# Designing a minibinder against an anti-sigma factor antagonist

The target, an anti-sigma factor antagonist from Actinomycetota (possibly a single domain of it): MDVDISYPGEDAAVVSVRGALDIDTASEVRAAFDTLSDRAVIRIVADLTGLEFCDSIGLSTLIVAHRRCTDAGGWVRIAGPAPFLVRLLSVVGVAEAVSMYKTVDGAVRGDADQLVPPYKDDLAA

The starting binder, 77 residues long: SSEKIRLYRRILRILRRLFISVIDEFSEVEEKRETEEEERLYYALKRLIQRLFYAIIRLKRILARLEEEEEEEEEEQ

Co-folded model of the target and the binder:
Amino acid sequence: MDVDISYPGEDAAVVSVRGALDIDTASEVRAAFDTLSDRAVIRIVADLTGLEFCDSIGLSTLIVAHRRCTDAGGWVRIAGPAPFLVRLLSVVGVAEAVSMYKTVDGAVRGDADQLVPPYKDDLAA
Amino acid sequence: SSEKIRLYRRILRILRRLFISVIDEFSEVEEKRETEEEERLYYALKRLIQRLFYAIIRLKRILARLEEEEEEEEEEQ
Repeated sequence: MDVDISYPGEDAAVVSVRGALDIDTASEVRAAFDTLSDRAVIRIVADLTGLEFCDSIGLSTLIVAHRRCTDAGGWVRIAGPAPFLVRLLSVVGVAEAVSMYKTVDGAVRGDADQLVPPYKDDLAA
Repeated sequence: SSEKIRLYRRILRILRRLFISVIDEFSEVEEKRETEEEERLYYALKRLIQRLFYAIIRLKRILARLEEEEEEEEEEQ
């Protein structure tokens, strides 16, 4: 599992996560979000294009980051979620609060044409 | 039946709210883990997050099956 921070401009940061995000690896992702919080960065793209697996503890790191940023007037956006992750976020009711984008660049800019809709069989209507 | 489906949808909404609330508490305890009591609470909340996650998934499966069964009953009438 690899975690990287980059700064594409527009006062946003990108946290790129590759491999598995779970109980064994959540601390590294959490540390990346903490680093950004310490720098007062409140607009974050979670780049999940390389994410292969996510469990409930791993998911909690994204939810916490989202709430922290929104409480501060910012946002967290997800980029490049595989179909399994779109379904997971929709099932637990998070996809309505955390916007998902096809690409990192789309998430950074907030391009409406890049939005990924929640899973259509979502019962959270 | 449609009453069972409505009940399970209500339960699902409750579980989702609880899931988020427990995660919020977990993050607060995680930032301030200094005592043995706080450490125990941390692991208890972690387990609860996992249990709620699987409960939500199981309930979604049950709902999908019930909705499919109701559609079949309507087609037979």

The site was largely helical. Target I57, I63, V64, L88, V91 and V92 offered a hydrophobic surface, accompanied by the positive charges of R30, R67 and R68. The binder met it with two helices, using residues from R16 to E31 on the first and from K46 to K60 on the second. Every structure and outcome here was computed, and nothing was measured.

## Design 1: D24Y

Binder D24, on the first helix, lay against target R67 and formed a salt bridge with it. With tyrosine there, predicted affinity rose, making this the running best. Y24 gave up the bridge but touched both target R67 and I63, so broader packing probably outweighed the lost charge pair.

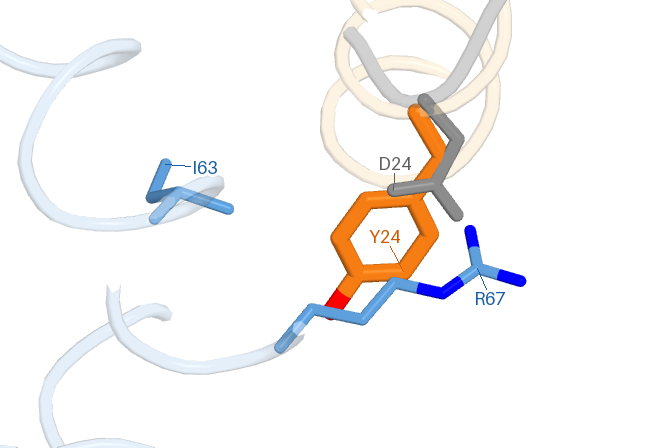
D24Y beside target I63 and R67, with the old side chain gray, the new one orange and target residues blue. Here and below, any dashes link polar atoms that lie close in one sampled model; some don't hold up in repeat predictions, and the text doesn't count them.

## Design 2: E68R

Binder E68, far along the second helix, had no lasting contact with the target. Reversing its charge left predicted binding unchanged, and the mutation was not kept. The arginine found no steady partner either, which likely explains the indifference.

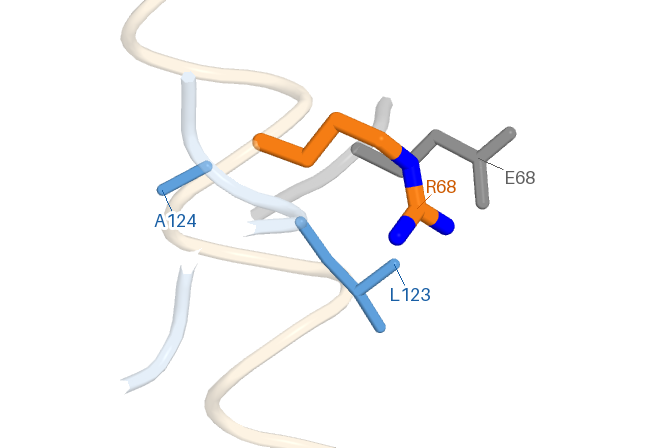
E68R with target L123 and A124.

## Design 3: I20G

On the first helix, binder I20 rested against target I63. Glycine made predicted affinity fall sharply, and the binder could no longer be placed reliably. Glycine removes a hydrophobic side chain and also tends to loosen a helix, and either effect could have contributed.

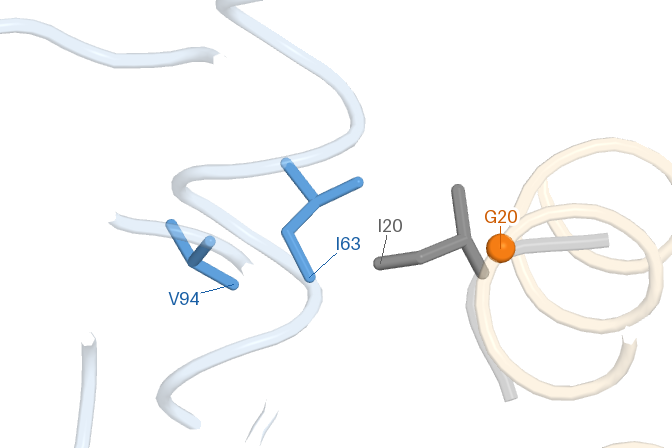
I20G with target I63 and V94.

## Design 4: R16M/Y24L/I57R

Binder R16 hydrogen-bonded to the backbone of target S90 and V91 and lay along V92 and G93. Binder Y24 touched target I63 and R67, while the binder's own I57, on the second helix, touched target V91. The triple mutant was far inferior by the score and gave no dependable complex. Methionine cannot donate arginine's hydrogen bonds, and a charge is a poor partner for valine, but no single mutation could be blamed.

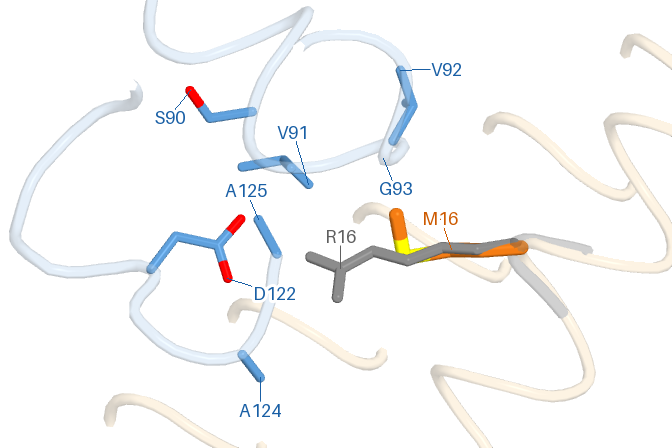
R16M laid onto the earlier design's pose, with target S90 to G93 and D122.

## Design 5: F53P

Binder F53, on the second helix, packed against target S56, L88 and V92. Predicted binding was about the same with proline, and the running best stood. P53 kept only target V92, and binder K60 lost target V91. However, binder F19 now reached target S56, and binder I49 made a backbone hydrogen bond to it. These gains may have offset the losses, although proline usually strains a helix.

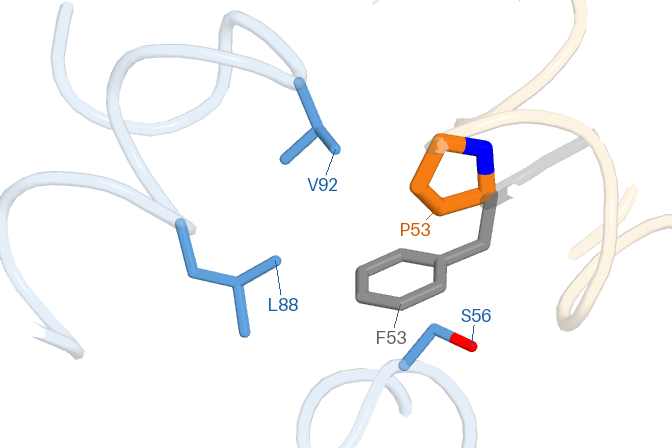
F53P with target S56, L88 and V92.

## Design 6: E31L/Q50K

Binder E31, on the first helix, only grazed target R30 and R68, while Q50, on the second, packed against target I57. Predicted affinity fell when both were replaced. L31 just brushed target R68, and K50 had only faint contact with target S56 and I57. Looser packing, or the loss of an acid near the target's arginines, could account for the decline.

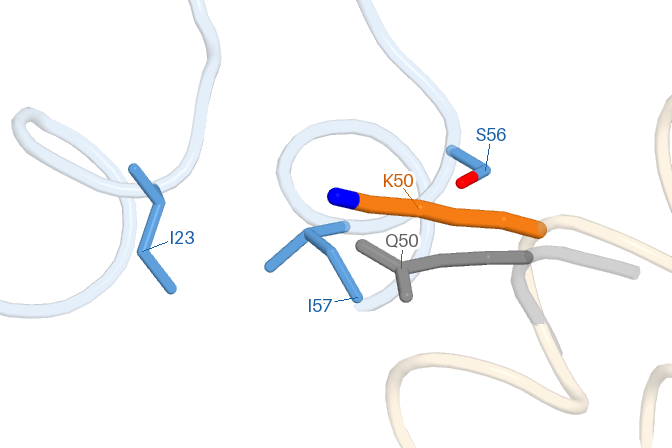
Q50K with target I23, S56 and I57.

## Design 7: R16K/E30D/I49F

Binder R16 held the target backbone at S90 and V91, binder E30 formed a salt bridge with target R30, and binder I49 sat against target S56 and I57. Predicted binding was greatly reduced, with no trustworthy arrangement of the two chains. Charge and hydrophobic character were preserved, so geometry was a plausible cause: lysine lacks arginine's forked tip, aspartate is shorter than glutamate, and phenylalanine is bulkier than isoleucine. Their effects could not be separated.

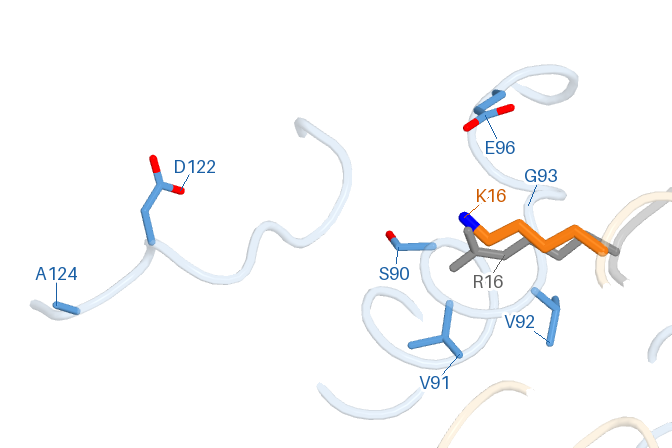
R16K with target S90 to G93, E96 and D122.

## Design 8: S27D/K60H

Binder S27, on the first helix, touched target V64, and K60, on the second, touched target V91 and D122. This pair proved superior by the score and became the running best. D27 stayed on target V64 and added a salt bridge to target R68. H60 kept only target V91, and binder R16 lost its bond to target S90. The new charge pair is an attractive explanation, though S27D was never tested alone.

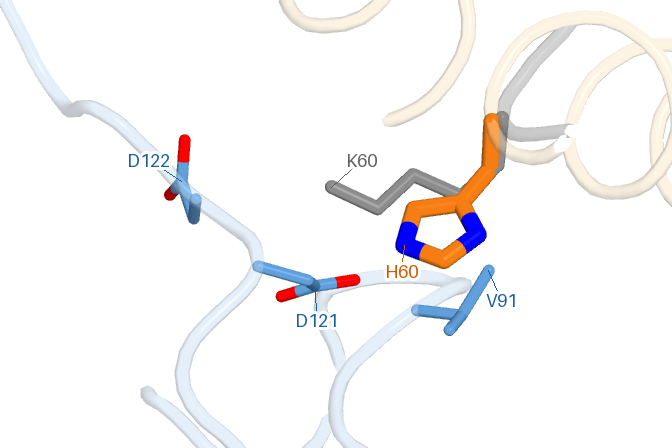
K60H with target V91, D121 and D122.

## Design 9: R13W/R16Y

On the first helix, binder R13 had no steady partner, whereas R16 still bonded to the backbone of target V91 and packed against V92 and G93. With aromatic rings at both positions, predicted affinity fell steeply, and the binder's placement became uncertain. Losing R16's backbone bond was a likely cause, although the bulky tryptophan may also have interfered.

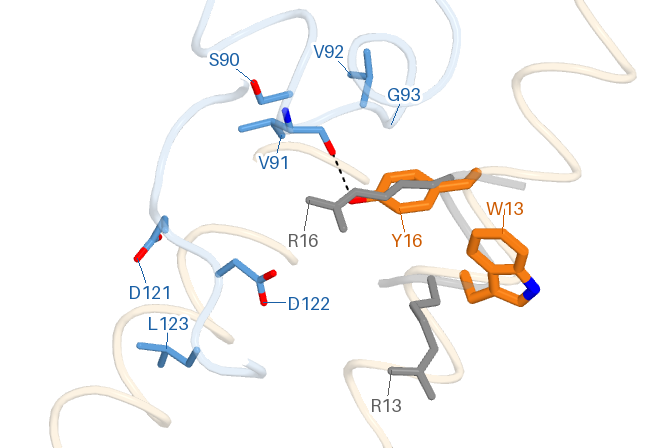
R13W/R16Y with target S90 to G93 and D121 to L123.

## Design 10: Y24K/Q50A

Binder Y24 covered target I63 and R67, and binder Q50 leaned on target I57. The result was far inferior by the score, and no reliable complex emerged. Lysine would bring a positive charge close to target R67, while alanine would offer target I57 little surface. Either could have hurt.

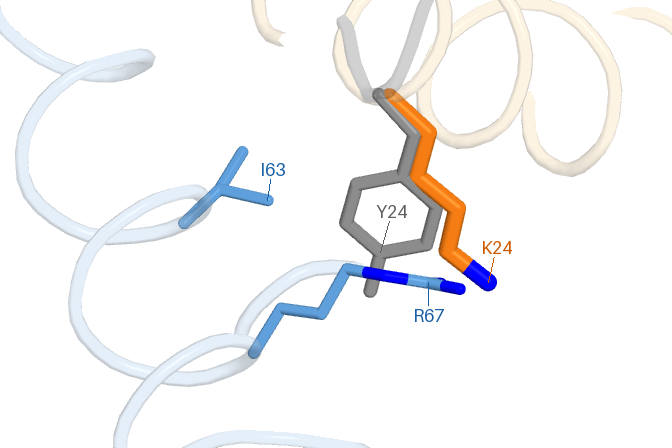
Y24K with target I63 and R67.

## Design 11: E28K/E30L

These acids on the binder's first helix formed salt bridges, E28 with target R67 and E30 with target R30. Replacing them reduced predicted binding severely. K28 made no steady contact, and L30 touched target R30 without a charge pair. Contact with target L59 also passed from binder F53 to F19. Making the helix less negative beside the target's arginines probably caused the drop, but this design alone could not divide the blame.

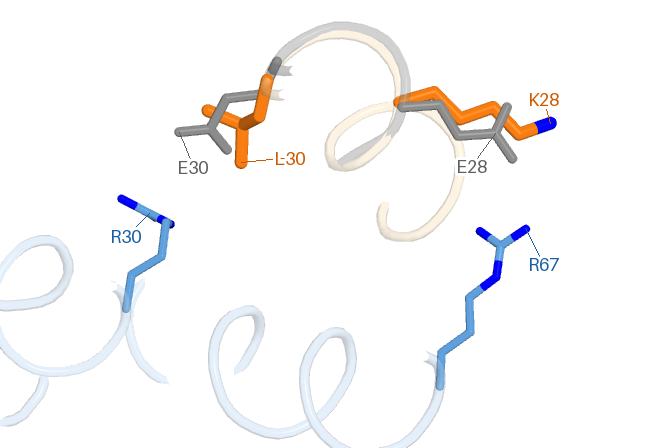
E28K/E30L with target R30 and R67.

## Design 12: R16E

Binder R16, bonded to the backbone of target V91 and resting on V92 and G93, was now mutated by itself. Predicted affinity fell a long way, leaving no credible binding geometry. Glutamate cannot donate a hydrogen bond to a backbone carbonyl and might be repelled by target D122. This suggested that losing R16 had also contributed to the declines in designs 4, 7 and 9.

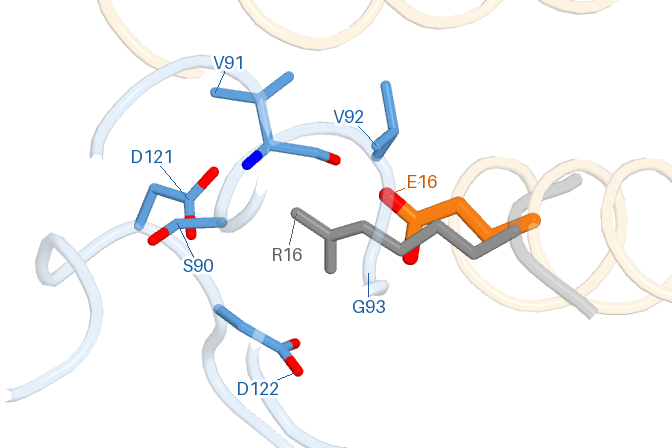
R16E laid onto the earlier design's pose, with target S90 to G93, D121 and D122.

## Design 13: D27F/E31D

Binder D27 and E31 both formed salt bridges with target R68, and D27 also touched target V64. Predicted binding was much reduced in the double mutant, whose position on the target was unresolved. Phenylalanine exchanged a small acid for a bulky ring, and aspartate shortened the other acid, so the pairing with target R68 may have suffered from both.

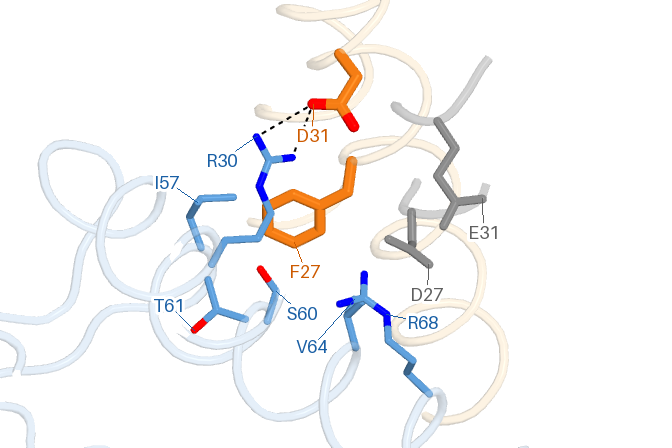
D27F/E31D with target residues including R30, V64 and R68.

## Design 14: Y54R/E67Q/E68R

On the binder's second helix, Y54 and E68 had no steady target contact, and E67 only skimmed target L123. Predicted affinity rose, and all three mutations entered the running best. Neither arginine found a lasting partner, Q67 lightly touched target D122 and L123, and target L59 switched from binder F53 to F19. These contacts did not explain the gain. E68R alone had been neutral, pointing to the other mutations or to the combination.

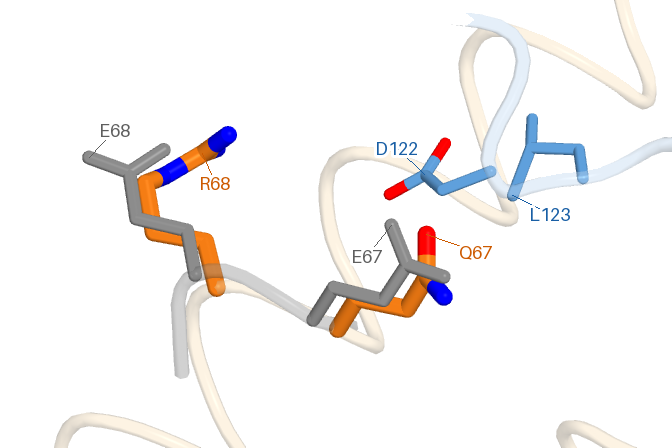
E67Q/E68R with target D122 and L123.

## Design 15: F26Y/K46R

Binder F26, on the first helix, scarcely reached target S60, while K46, on the second, packed against target I23 and I57. Predicted binding improved, and both mutations were carried forward. Y26 brushed target I57 and S60, and R46 kept the lysine's partners. Farther away, binder R16 regained its bond to the target S90 backbone and added a salt bridge to target D122. The binder may have settled into a better fit, though neither mutation could be credited alone.

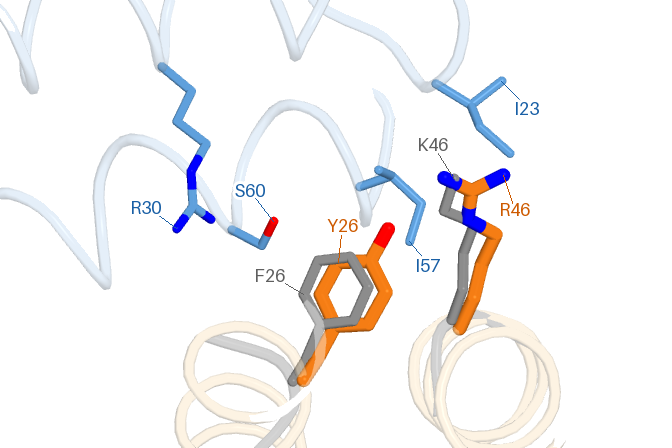
F26Y/K46R with target I23, R30, I57 and S60.

## Design 16: E30L

Binder E30 both packed against target R30 and paired with its charge. Leucine left predicted binding essentially unchanged, so the glutamate stayed. L30 preserved the packing, implying that this salt bridge was dispensable. That made E28K the likelier culprit in design 11, although the surrounding sequence had since changed.

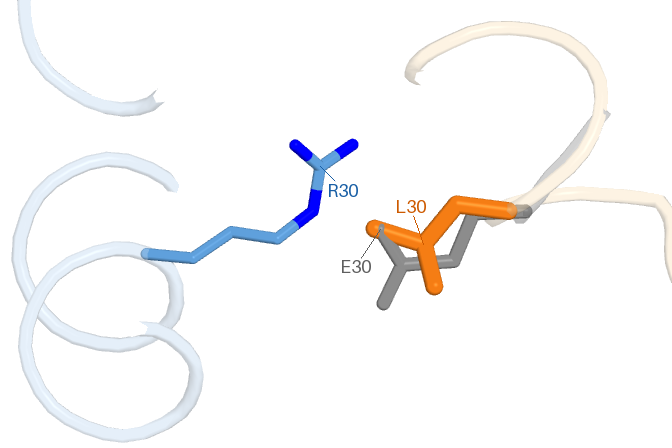
E30L with target R30.

## Design 17: A64V

Binder A64, on the second helix, made no consistent contact with the target. The valine variant was level by the score and was not adopted. The larger side chain reached target L123, but binder R16 lost its bond to target S90, and the two changes may have cancelled.

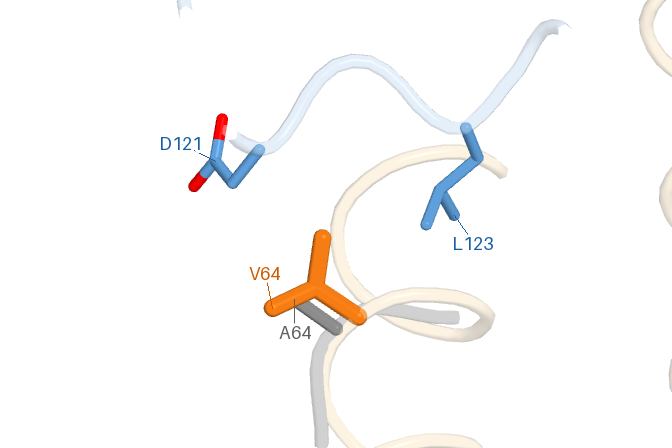
A64V with target D121 and L123.

## Design 18: R46L/Q50M

Binder R46 lay against target I23 and I57, and binder Q50 also packed against target I57. With hydrophobic replacements, predicted affinity fell. L46 retained both partners, but M50 only grazed target S56 and I57. As in design 6, weaker packing at position 50 was a possible cause, though losing the arginine may have mattered too.

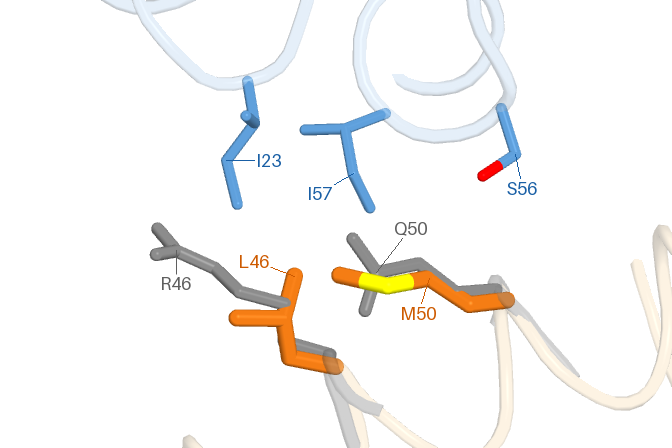
R46L/Q50M with target I23, S56 and I57.

## The resulting binder

Design 15 was the overall best, far superior to the start by the score and with a confidently predicted interface. It carried D24Y/F26Y/S27D/K46R/Y54R/K60H/E67Q/E68R.

Its sequence: SSEKIRLYRRILRILRRLFISVIYEYDEVEEKRETEEEERLYYALRRLIQRLFRAIIRLHRILARLQREEEEEEEEQ

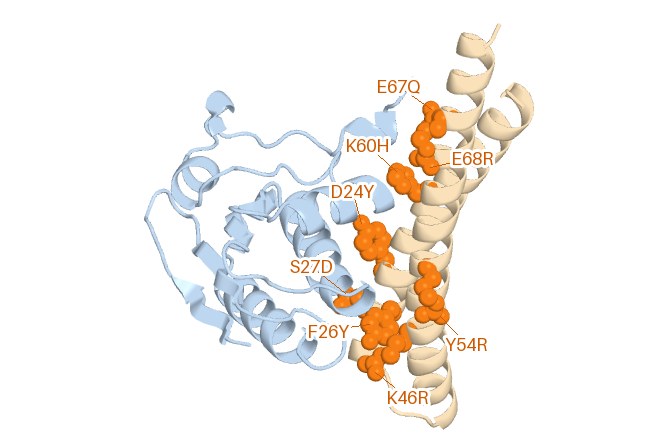
The final complex, with the target pale blue, the binder pale orange and side chains that differ from the start as orange spheres.

## What this target wants from a binder

On the binder's first helix, the predictions favored arginine at 16, bonding to the target backbone at S90 and V91, isoleucine at 20 against target I63, and tyrosine at 24 across target I63 and R67. Single mutations supported each choice. Binder F19 and I23 extended the hydrophobic face. Acids at 27, 28 and 31 appeared to suit the target's arginines, though that evidence came from combined mutations, while position 30 accepted leucine as readily as glutamate.

On the second helix, the favored design placed R46, I49 and Q50 around target I57, and F53, I56 and H60 over the target's V91 and V92 patch. Position 53 tolerated proline, and extra contact from position 64 brought no predicted gain.

The predictions argued against glycine at binder position 20, replacing R16, and putting lysine near target R67. Every design that replaced binder Q50 also lost predicted affinity, always alongside another mutation, so glutamine remained the cautious choice there.